# Design review: a minibinder for a Photorhabdus PAS domain protein

The target was a PAS domain-containing protein from Photorhabdus, and the sequence used may cover only one of its domains.

Target sequence: MLNIKNKQNNITPQLIYMWERSHEPWGAKDCHSRFIYANPAFYQLLNLPEDFDITGLSAGELPSSTAEYEEEFCRQDQKVIQTMQTVTSLETHLFGKNNVKQTYRCDKYPLCDENGHCIGITFHMSKAQNFSISYYHKKSSPAAMEFIPPSDILTQTE

The binder was a miniprotein of 64 residues.

Starting sequence: MELILKDLPDVDNPPEVLAQIVRLLVKKGLSSKSVTVKSKYGVYEVEYNGKNPETFIVTIQKKQ

Predicted starting complex, target first:
């Protein structure tokens, strides 16, 4: 069952249906970077309880190690809203119940109502295979980034 | 600051562009800065933030 509040009424049921069944994190935020919806894969990635109500919260209010990066996430969201263009990031964070260092690609898109007005953003996350900037920071060498071929970093969303 | 990204493949591949931008930033040693990266596929606004040795964020947006 979808954990939807009234704010989600601006997202089509078809899109929610698809997101609920996706194995990759998906969600949406309003124009103030407050969550409207996040799918089960997002909850699993951040190790949120299944009954946790994310609606109306900011990224900094989540019980997740990513919370300290709220300002960065908000800047990304505002770039999408102000330009109406996609923003992409590559991010290494500690994820899940075991706090495993993982790298994800995040794509953010404008979320519009039926009249074309911007009401927030949607986001999609996909795991970047064989990529670990933090792993190579242990060696204190910029050359360590060259161990991972670009294609290996970016192929997992297919 | 402006950087130039060279030696990209013939086909515009956004995931490959992101990876090459990250490599360029690491090579240059940039931290918590906004830079403009020019390439044959266009101009990217890039932001790099690393608050601790275990986590970092690189954000890109293609200019029109």
């Amino acid at each position: 069952m979808l954990n939807i509040k009234n704010k989600q009424n601006n997202i089509t049921p078809q899109l929610i249906y698809m997101w609920e069944r996706s194995h990759e994190p998906w969600g949406a935020k309003d124009c103030h970077s407050r969550f409207i919806y996040a799918n089960p894969a997002f909850y699993q990635l951040l190790n949120l309880p299944e009954d946790f109500d994310i609606t109306g919260l900011s990224a900094g209010e989540l019980p997740s190690s990513t919370a300290e990066y709220e300002e960065e996430f908000c800047r990304q969201d505002q770039k999408v809203i102000q330009t109406m263009q996609t923003v992409t990031s590559l991010e290494t964070h500690l994820f899940g119940k075991n706090n495993v260092k993982q790298t994800y690609r995040c794509d953010k898109y404008p979320l519009c109502d039926e009249n074309g007005h911007c009401i927030g953003i949607t986001f999609h996350m996909s795991k970047a295979q064989n990529f670990s900037i933090s792993y190579y920071h242990k060696k204190s060498s910029p050359a360590a980034m060259e161990f991972i071929p670009p294609s290996d970093i970016l192929t997992q969303t297919e | 600051m402006e950087l130039i990204l060279k030696d990209l493949p013939d086909v515009d591949n956004p995931p490959e562009v992101l990876a090459q931008i990250v490599r360029l930033l690491v090579k240059k040693g940039l931290s918590s800065k906004s830079v403009t990266v020019k390439s044959k596929y266009g101009v990217y606004e890039v932001e790099y933030n690393g608050k601790n040795p275990e986590t970092f964020i690189v954000t890109i947006q293609k200019k029109q």

The site centred on the target strand running from V87 to L94. Beside it lay a helix bearing E72, R75, Q76 and K79, the E68–Y69 loop, and loops carrying I133 and F147. In the starting design, binder strand 4 paired with the target strand through backbone hydrogen bonds.

All structures and binding effects here were predicted by a model, and none was measured in an experiment. Each candidate was made from the working design, the best up to that point, and compared with it. Swaps always refer to binder residues.

## The paired strand and the target helix

Candidate 1 carried F56I/T59N in strand 4. F56 had rested against target T92 and I133, while T59 had hydrogen-bonded to Q76 and touched S89. Predicted binding was reduced. I56 kept its backbone bond to target T92 but lost the side-chain packing, and N59 bonded to target E72 and Q76 but left S89. The binder shifted, losing the salt bridge from its K51 to target E72. These losses may have outweighed the new bonds.

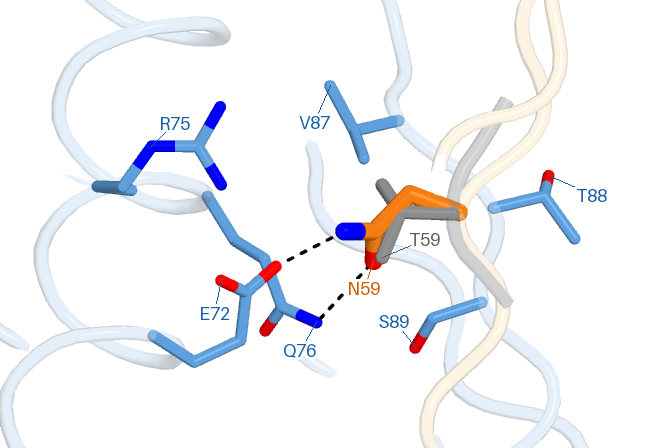
T59N is shown with the old side chain in gray, the new one in orange and target residues, including E72, Q76 and S89, in blue. Here and below, any dashes link polar atoms that lie close in one sampled model; the text goes by what most predictions agree on, which may be fewer bonds.

Candidate 2 combined E47W/I57K. E47, in strand 3, had formed a salt bridge with target R75, and I57, in strand 4, had nestled among target Y69, E72, E91 and H93. This was a far poorer predicted binder, and the model could not place it reliably. Removing a charge pair and putting lysine into a packed position were both plausible causes.

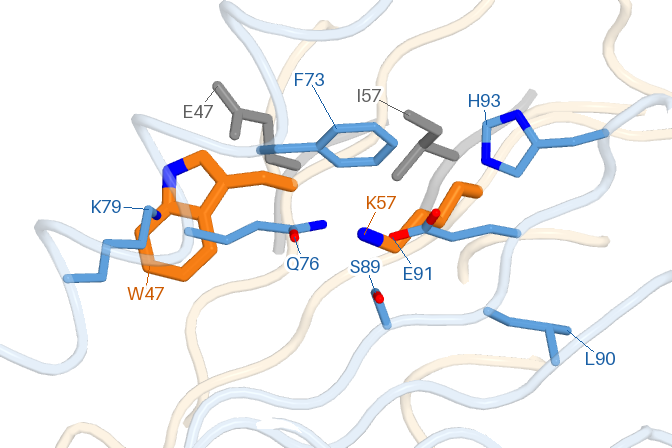
I57K and E47W are laid onto the earlier pose, near target F73, K79, E91 and H93.

Candidate 3 introduced Y48Q/N49R/K62N. In strand 3, Y48 had grazed target H137 and N49 had leaned on E72; K62 in strand 4 had no lasting contact. Predicted binding was greatly reduced, with no trustworthy pose to inspect. Arginine may have been repelled by target R75, or losing the tyrosine may have unsettled the binder's fold.

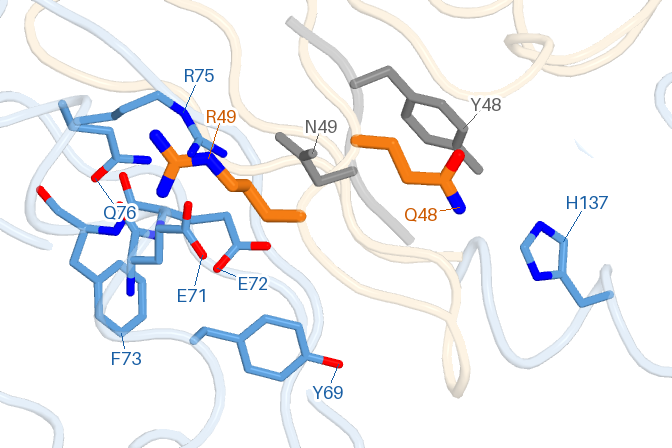
N49R and Y48Q are overlaid on the earlier pose, with target E72, R75 and H137.

Candidate 4 made the swaps S31I/N49Y/F56D. Loop residue S31 had no regular partner, N49 had touched target E72, and F56 had lain against T92 and I133. Predicted binding was greatly improved, and this became the working design. In a shifted pose, I31 reached target F147, Y49 lay against E72 and R75 and hydrogen-bonded to the latter, and D56 added a side-chain bond to T92 alongside its backbone bond. Both the hydrophobic contact and the polar bonds may have helped, but their shares could not be separated.

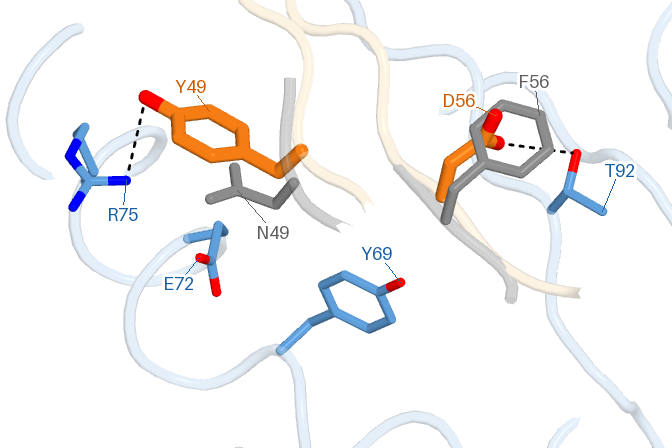
F56D and N49Y appear beside target E72, R75 and T92, with the old binder laid onto the new pose.

## The binder loops and the adjoining sheet

Candidate 5 held one swap, D10Q, at a loop position with no persistent target contact. Predicted binding was essentially unchanged, and the swap was not kept. Glutamine found no partner either, which probably explained the indifference.

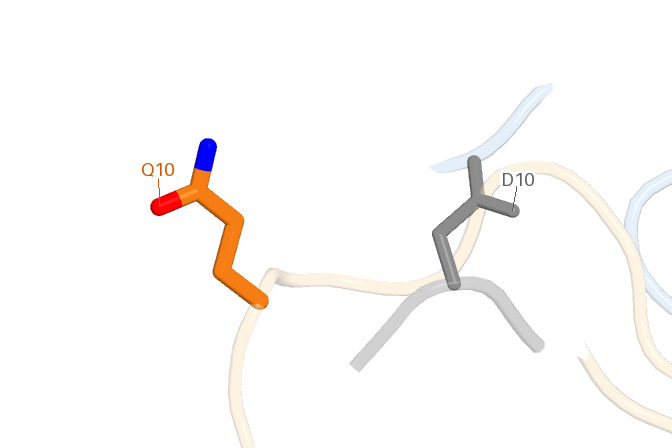
D10Q is shown with the old binder laid onto the new pose and no target residue near enough to draw.

Candidate 6, Y49N/T55S, restored asparagine where Y49 had engaged target E72 and R75. It also trimmed T55, the loop residue before strand 4, which had bonded to target Y69 and touched Y69, T92 and H93. It was superior by the computed score and became the working design. N49 retained only the E72 contact, while S55 kept the Y69 bonds but left T92. Nearby, the binder's P53 backbone gained a bond to target K101, and E54 settled against target L94. Removing the methyl group may have let the loop seat better, though neither swap was tested alone.

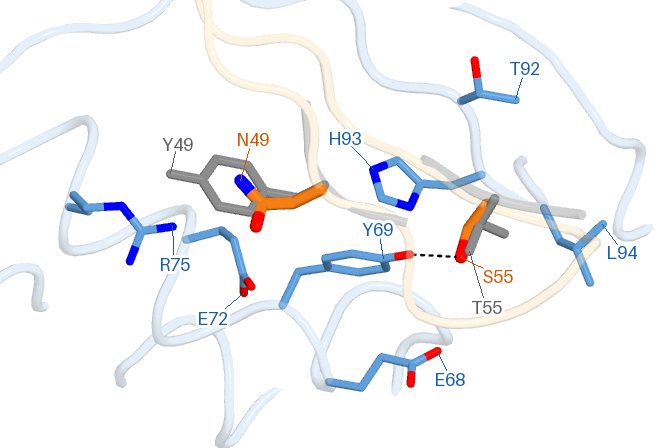
T55S and Y49N are shown with target Y69, E72, R75 and H93.

Candidate 7 paired N49R, at the contact with target E72, with V58D, whose backbone had bonded to target L90. It proved a much poorer predicted binder and gave no dependable pose. Aspartate is a weak strand former and would put a charge beside a leucine. Arginine at 49 was also suspect, since candidate 3 had shared it.

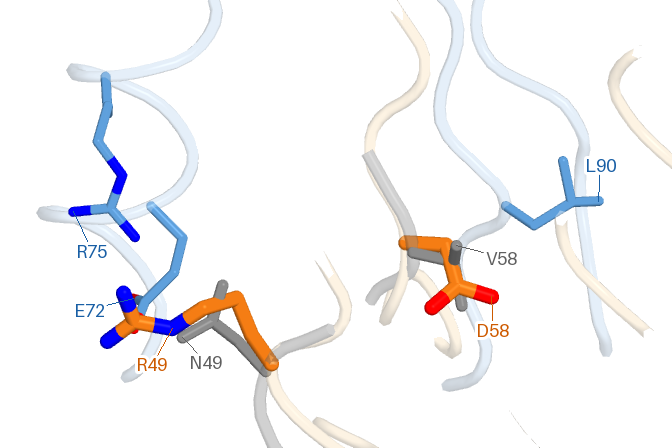
N49R and V58D are laid onto the earlier pose beside target E72, R75 and L90.

Candidate 8 rewrote the loop before strand 4 with N52Y/E54D/S55N. N52 had bonded to target E68, E54 had touched L94, and S55 had engaged Y69 and H93. Predicted binding was about the same, so the working design stood. Y52 still bonded to target E68, and D54 traded L94 for a salt bridge with K101. N55 kept its backbone bond and packing with target Y69 but lost the side-chain bond and the H93 contact. Gains and losses may have cancelled.

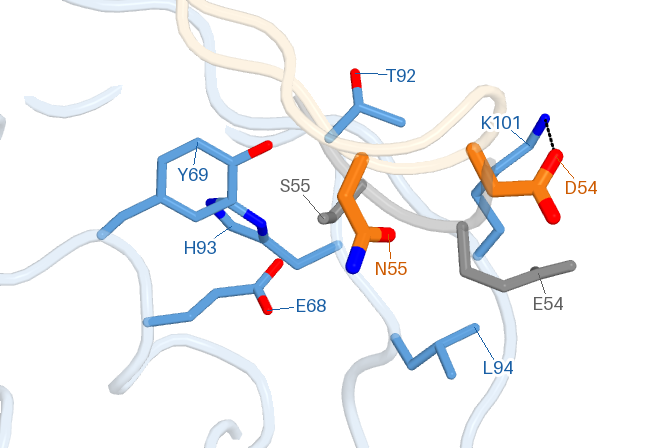
S55N and E54D are shown with target Y69, H93, L94 and K101.

## The binder helix

Candidate 9 changed only E16M, in helix 1. The glutamate had lain against target L90, R105 and A128 and bonded to the backbone of Q129. The result was a better predicted binder, carried forward as the working design. M16 kept just the L90 and R105 contacts, but the pose moved, bringing binder I21 onto target F147 and I60 onto T88. A flexible nonpolar side chain probably suited the surface around L90 better than a carboxylate, which is costly to shield from water.

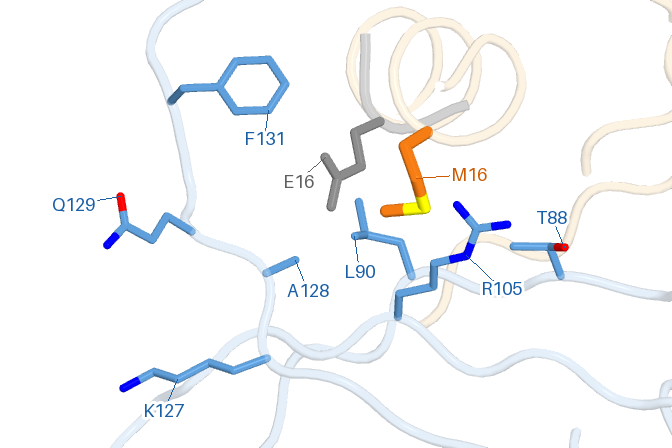
E16M is shown among target L90, R105, A128 and Q129.

Candidate 10 carried P9T/I21V/L24V. Loop residue P9 had no stable contact; on the helix, I21 had touched target I133 and F147, and L24 had touched I133. It was inferior by the computed score. T9 remained unengaged and V21 kept its partners while adding target M145, but V24 hardly reached I133. Shorter side chains may have loosened this hydrophobic patch.

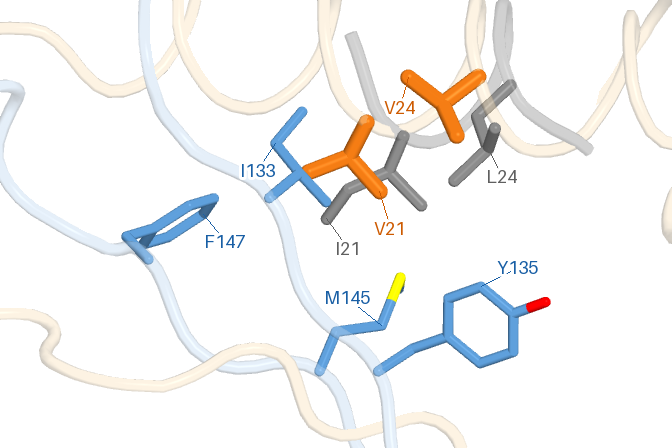
I21V and L24V are shown facing target I133, M145 and F147.

## The loops near target Y69 and F147

Candidate 11 combined D7Y/Q20N/S55V. Loop residue D7 had sat against the similarly charged target E146, helix residue Q20 had touched L90 and F131, and S55 had bonded to Y69. Predicted binding was reduced. Y7 moved to target I148, N20 only brushed its neighbours, and V55 made no hydrogen bonds to Y69. The binder loop also lost contacts with target E68, K101 and L94. Any relief of charge repulsion was apparently outweighed.

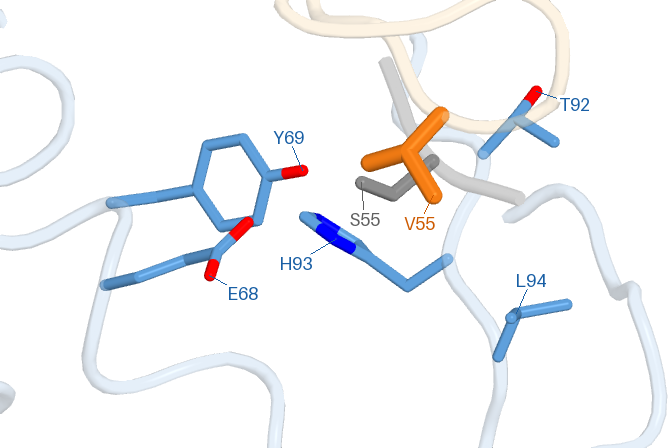
S55V is shown beside target E68, Y69, H93 and L94.

Candidate 12, D7N/S55W, again replaced the aspartate beside target E146 and the serine against Y69 and H93. By the computed score it was far inferior. N7 only skimmed target I148 and P149. W55 made extensive contacts, including hydrogen bonds to target E68 and H93, yet binder P53 and E54 lost hold of K101 and L94. The bulky ring may have displaced the loop, although the contacts did not explain the size of the drop.

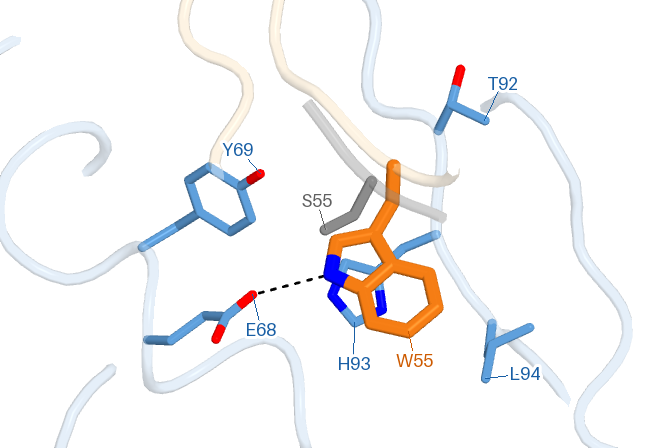
S55W is shown with target E68, Y69, H93 and L94.

Candidate 13 placed L30M in a loop that had no consistent contact with the target. This left predicted binding effectively unchanged, and leucine stayed. Although the pose shifted, M30 merely grazed target M145, probably too lightly to matter.

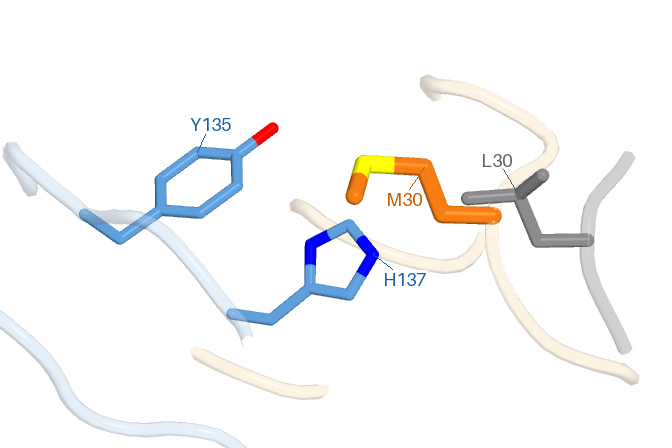
L30M is shown near target Y135 and H137.

Candidate 14 introduced L8F/S55M. Loop residue L8 had rested on target F147, and S55 on Y69 and H93. It was a poorer predicted binder. F8 extended its reach to target P149 and I153, while M55 lost the side-chain bond to Y69. As with valine and tryptophan at 55, binder P53 and E54 parted from target K101 and L94, suggesting that this loop was again the trouble.

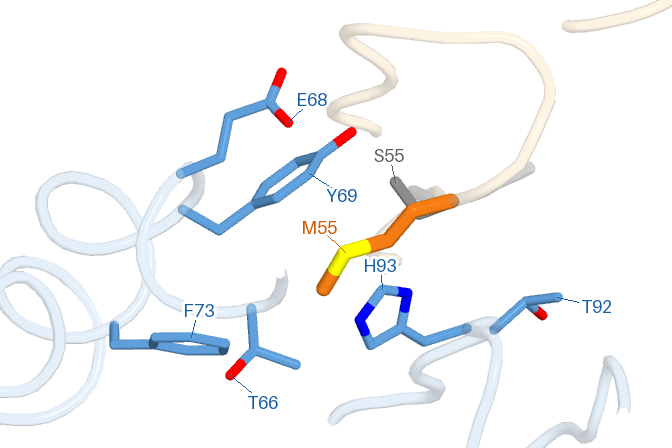
S55M is shown among target Y69, F73, T92 and H93.

## Strand 4 and the loop leading into it

Candidate 15 made the swaps D56L/V58Y. D56 had bonded to target T92 through both backbone and side chain, and V58 had paired with the L90 backbone. Predicted binding was sharply reduced. The backbone pairing survived, but L56 replaced the side-chain bond with packing. The pose shifted, and binder I21 and L24 lost target F147 and I133 respectively. The missing polar bond or the bulk of tyrosine may have been responsible.

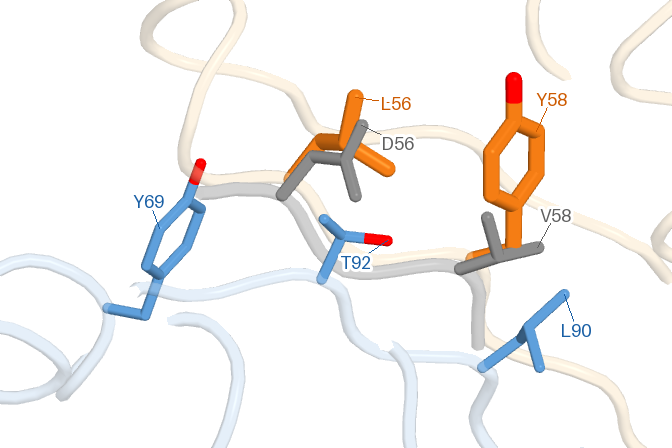
D56L and V58Y are shown opposite target Y69, L90 and T92.

Candidate 16 carried K6R/V17A/N52S. Loop residue K6 had brushed target F147, helix residue V17 had no regular contact, and N52 had bonded to E68. It came out inferior by the computed score. Neither R6 nor A17 engaged the target, and S52 lost the E68 bond. Binder K51 also lost its bond to the E68 backbone, and E47 its salt bridge to target K79. Weaker anchoring around E68 was a plausible cause.

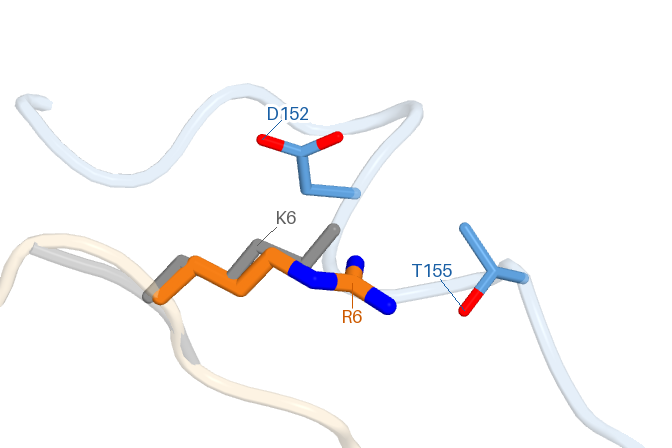
K6R is shown near target D152 and T155, with the old binder laid onto the new pose.

Candidate 17 tested E54D alone, shortening the loop residue that had leaned on target L94. Predicted binding was about unchanged, and the swap was not adopted. D54 still touched L94, suggesting that either acidic side chain could serve.

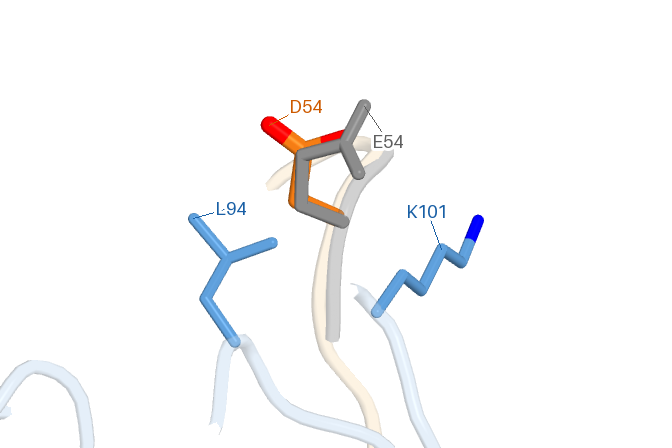
E54D is shown with target L94 and K101.

## The interface as a whole

The best design was candidate 9, a far better predicted binder than the start, with a confidently modelled interface. It differed by E16M/S31I/T55S/F56D, position 49 having returned to asparagine.

Final sequence: MELILKDLPDVDNPPMVLAQIVRLLVKKGLISKSVTVKSKYGVYEVEYNGKNPESDIVTIQKKQ

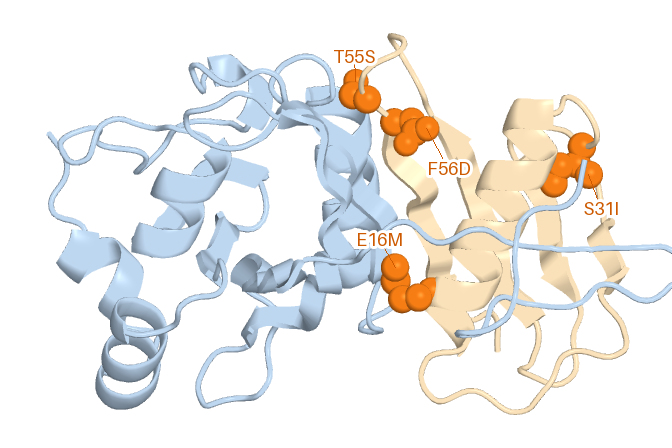
The whole final complex is shown with the target in pale blue, the binder in pale orange and side chains that differ from the start as orange spheres.

The predictions favored a binder strand whose positions 56, 58 and 60 paired with target T92, L90 and T88. Along it they favored aspartate at 56, isoleucine at 57 against target Y69, F73 and H93, valine at 58, and threonine at 59 bonding to Q76. Beside the strand, the best design kept an acid at 47 for target R75 and K79, a side chain at 52 able to bond to E68, and a small polar residue at 55. On the helix, the preference was for methionine at 16 near target L90 and full-sized hydrophobic residues at 21 and 24 for the I133 and F147 patch.

The predictions disfavored candidates with a charge at 57 or 58, tryptophan at 47, arginine at 49, serine at 52, tyrosine at 58, or hydrophobic swaps at 55 and 56. Single swaps at 10, 30 and 54 made little difference. Among the gains only E16M was isolated, so the other preferences remained inferences from grouped swaps and modelled contacts.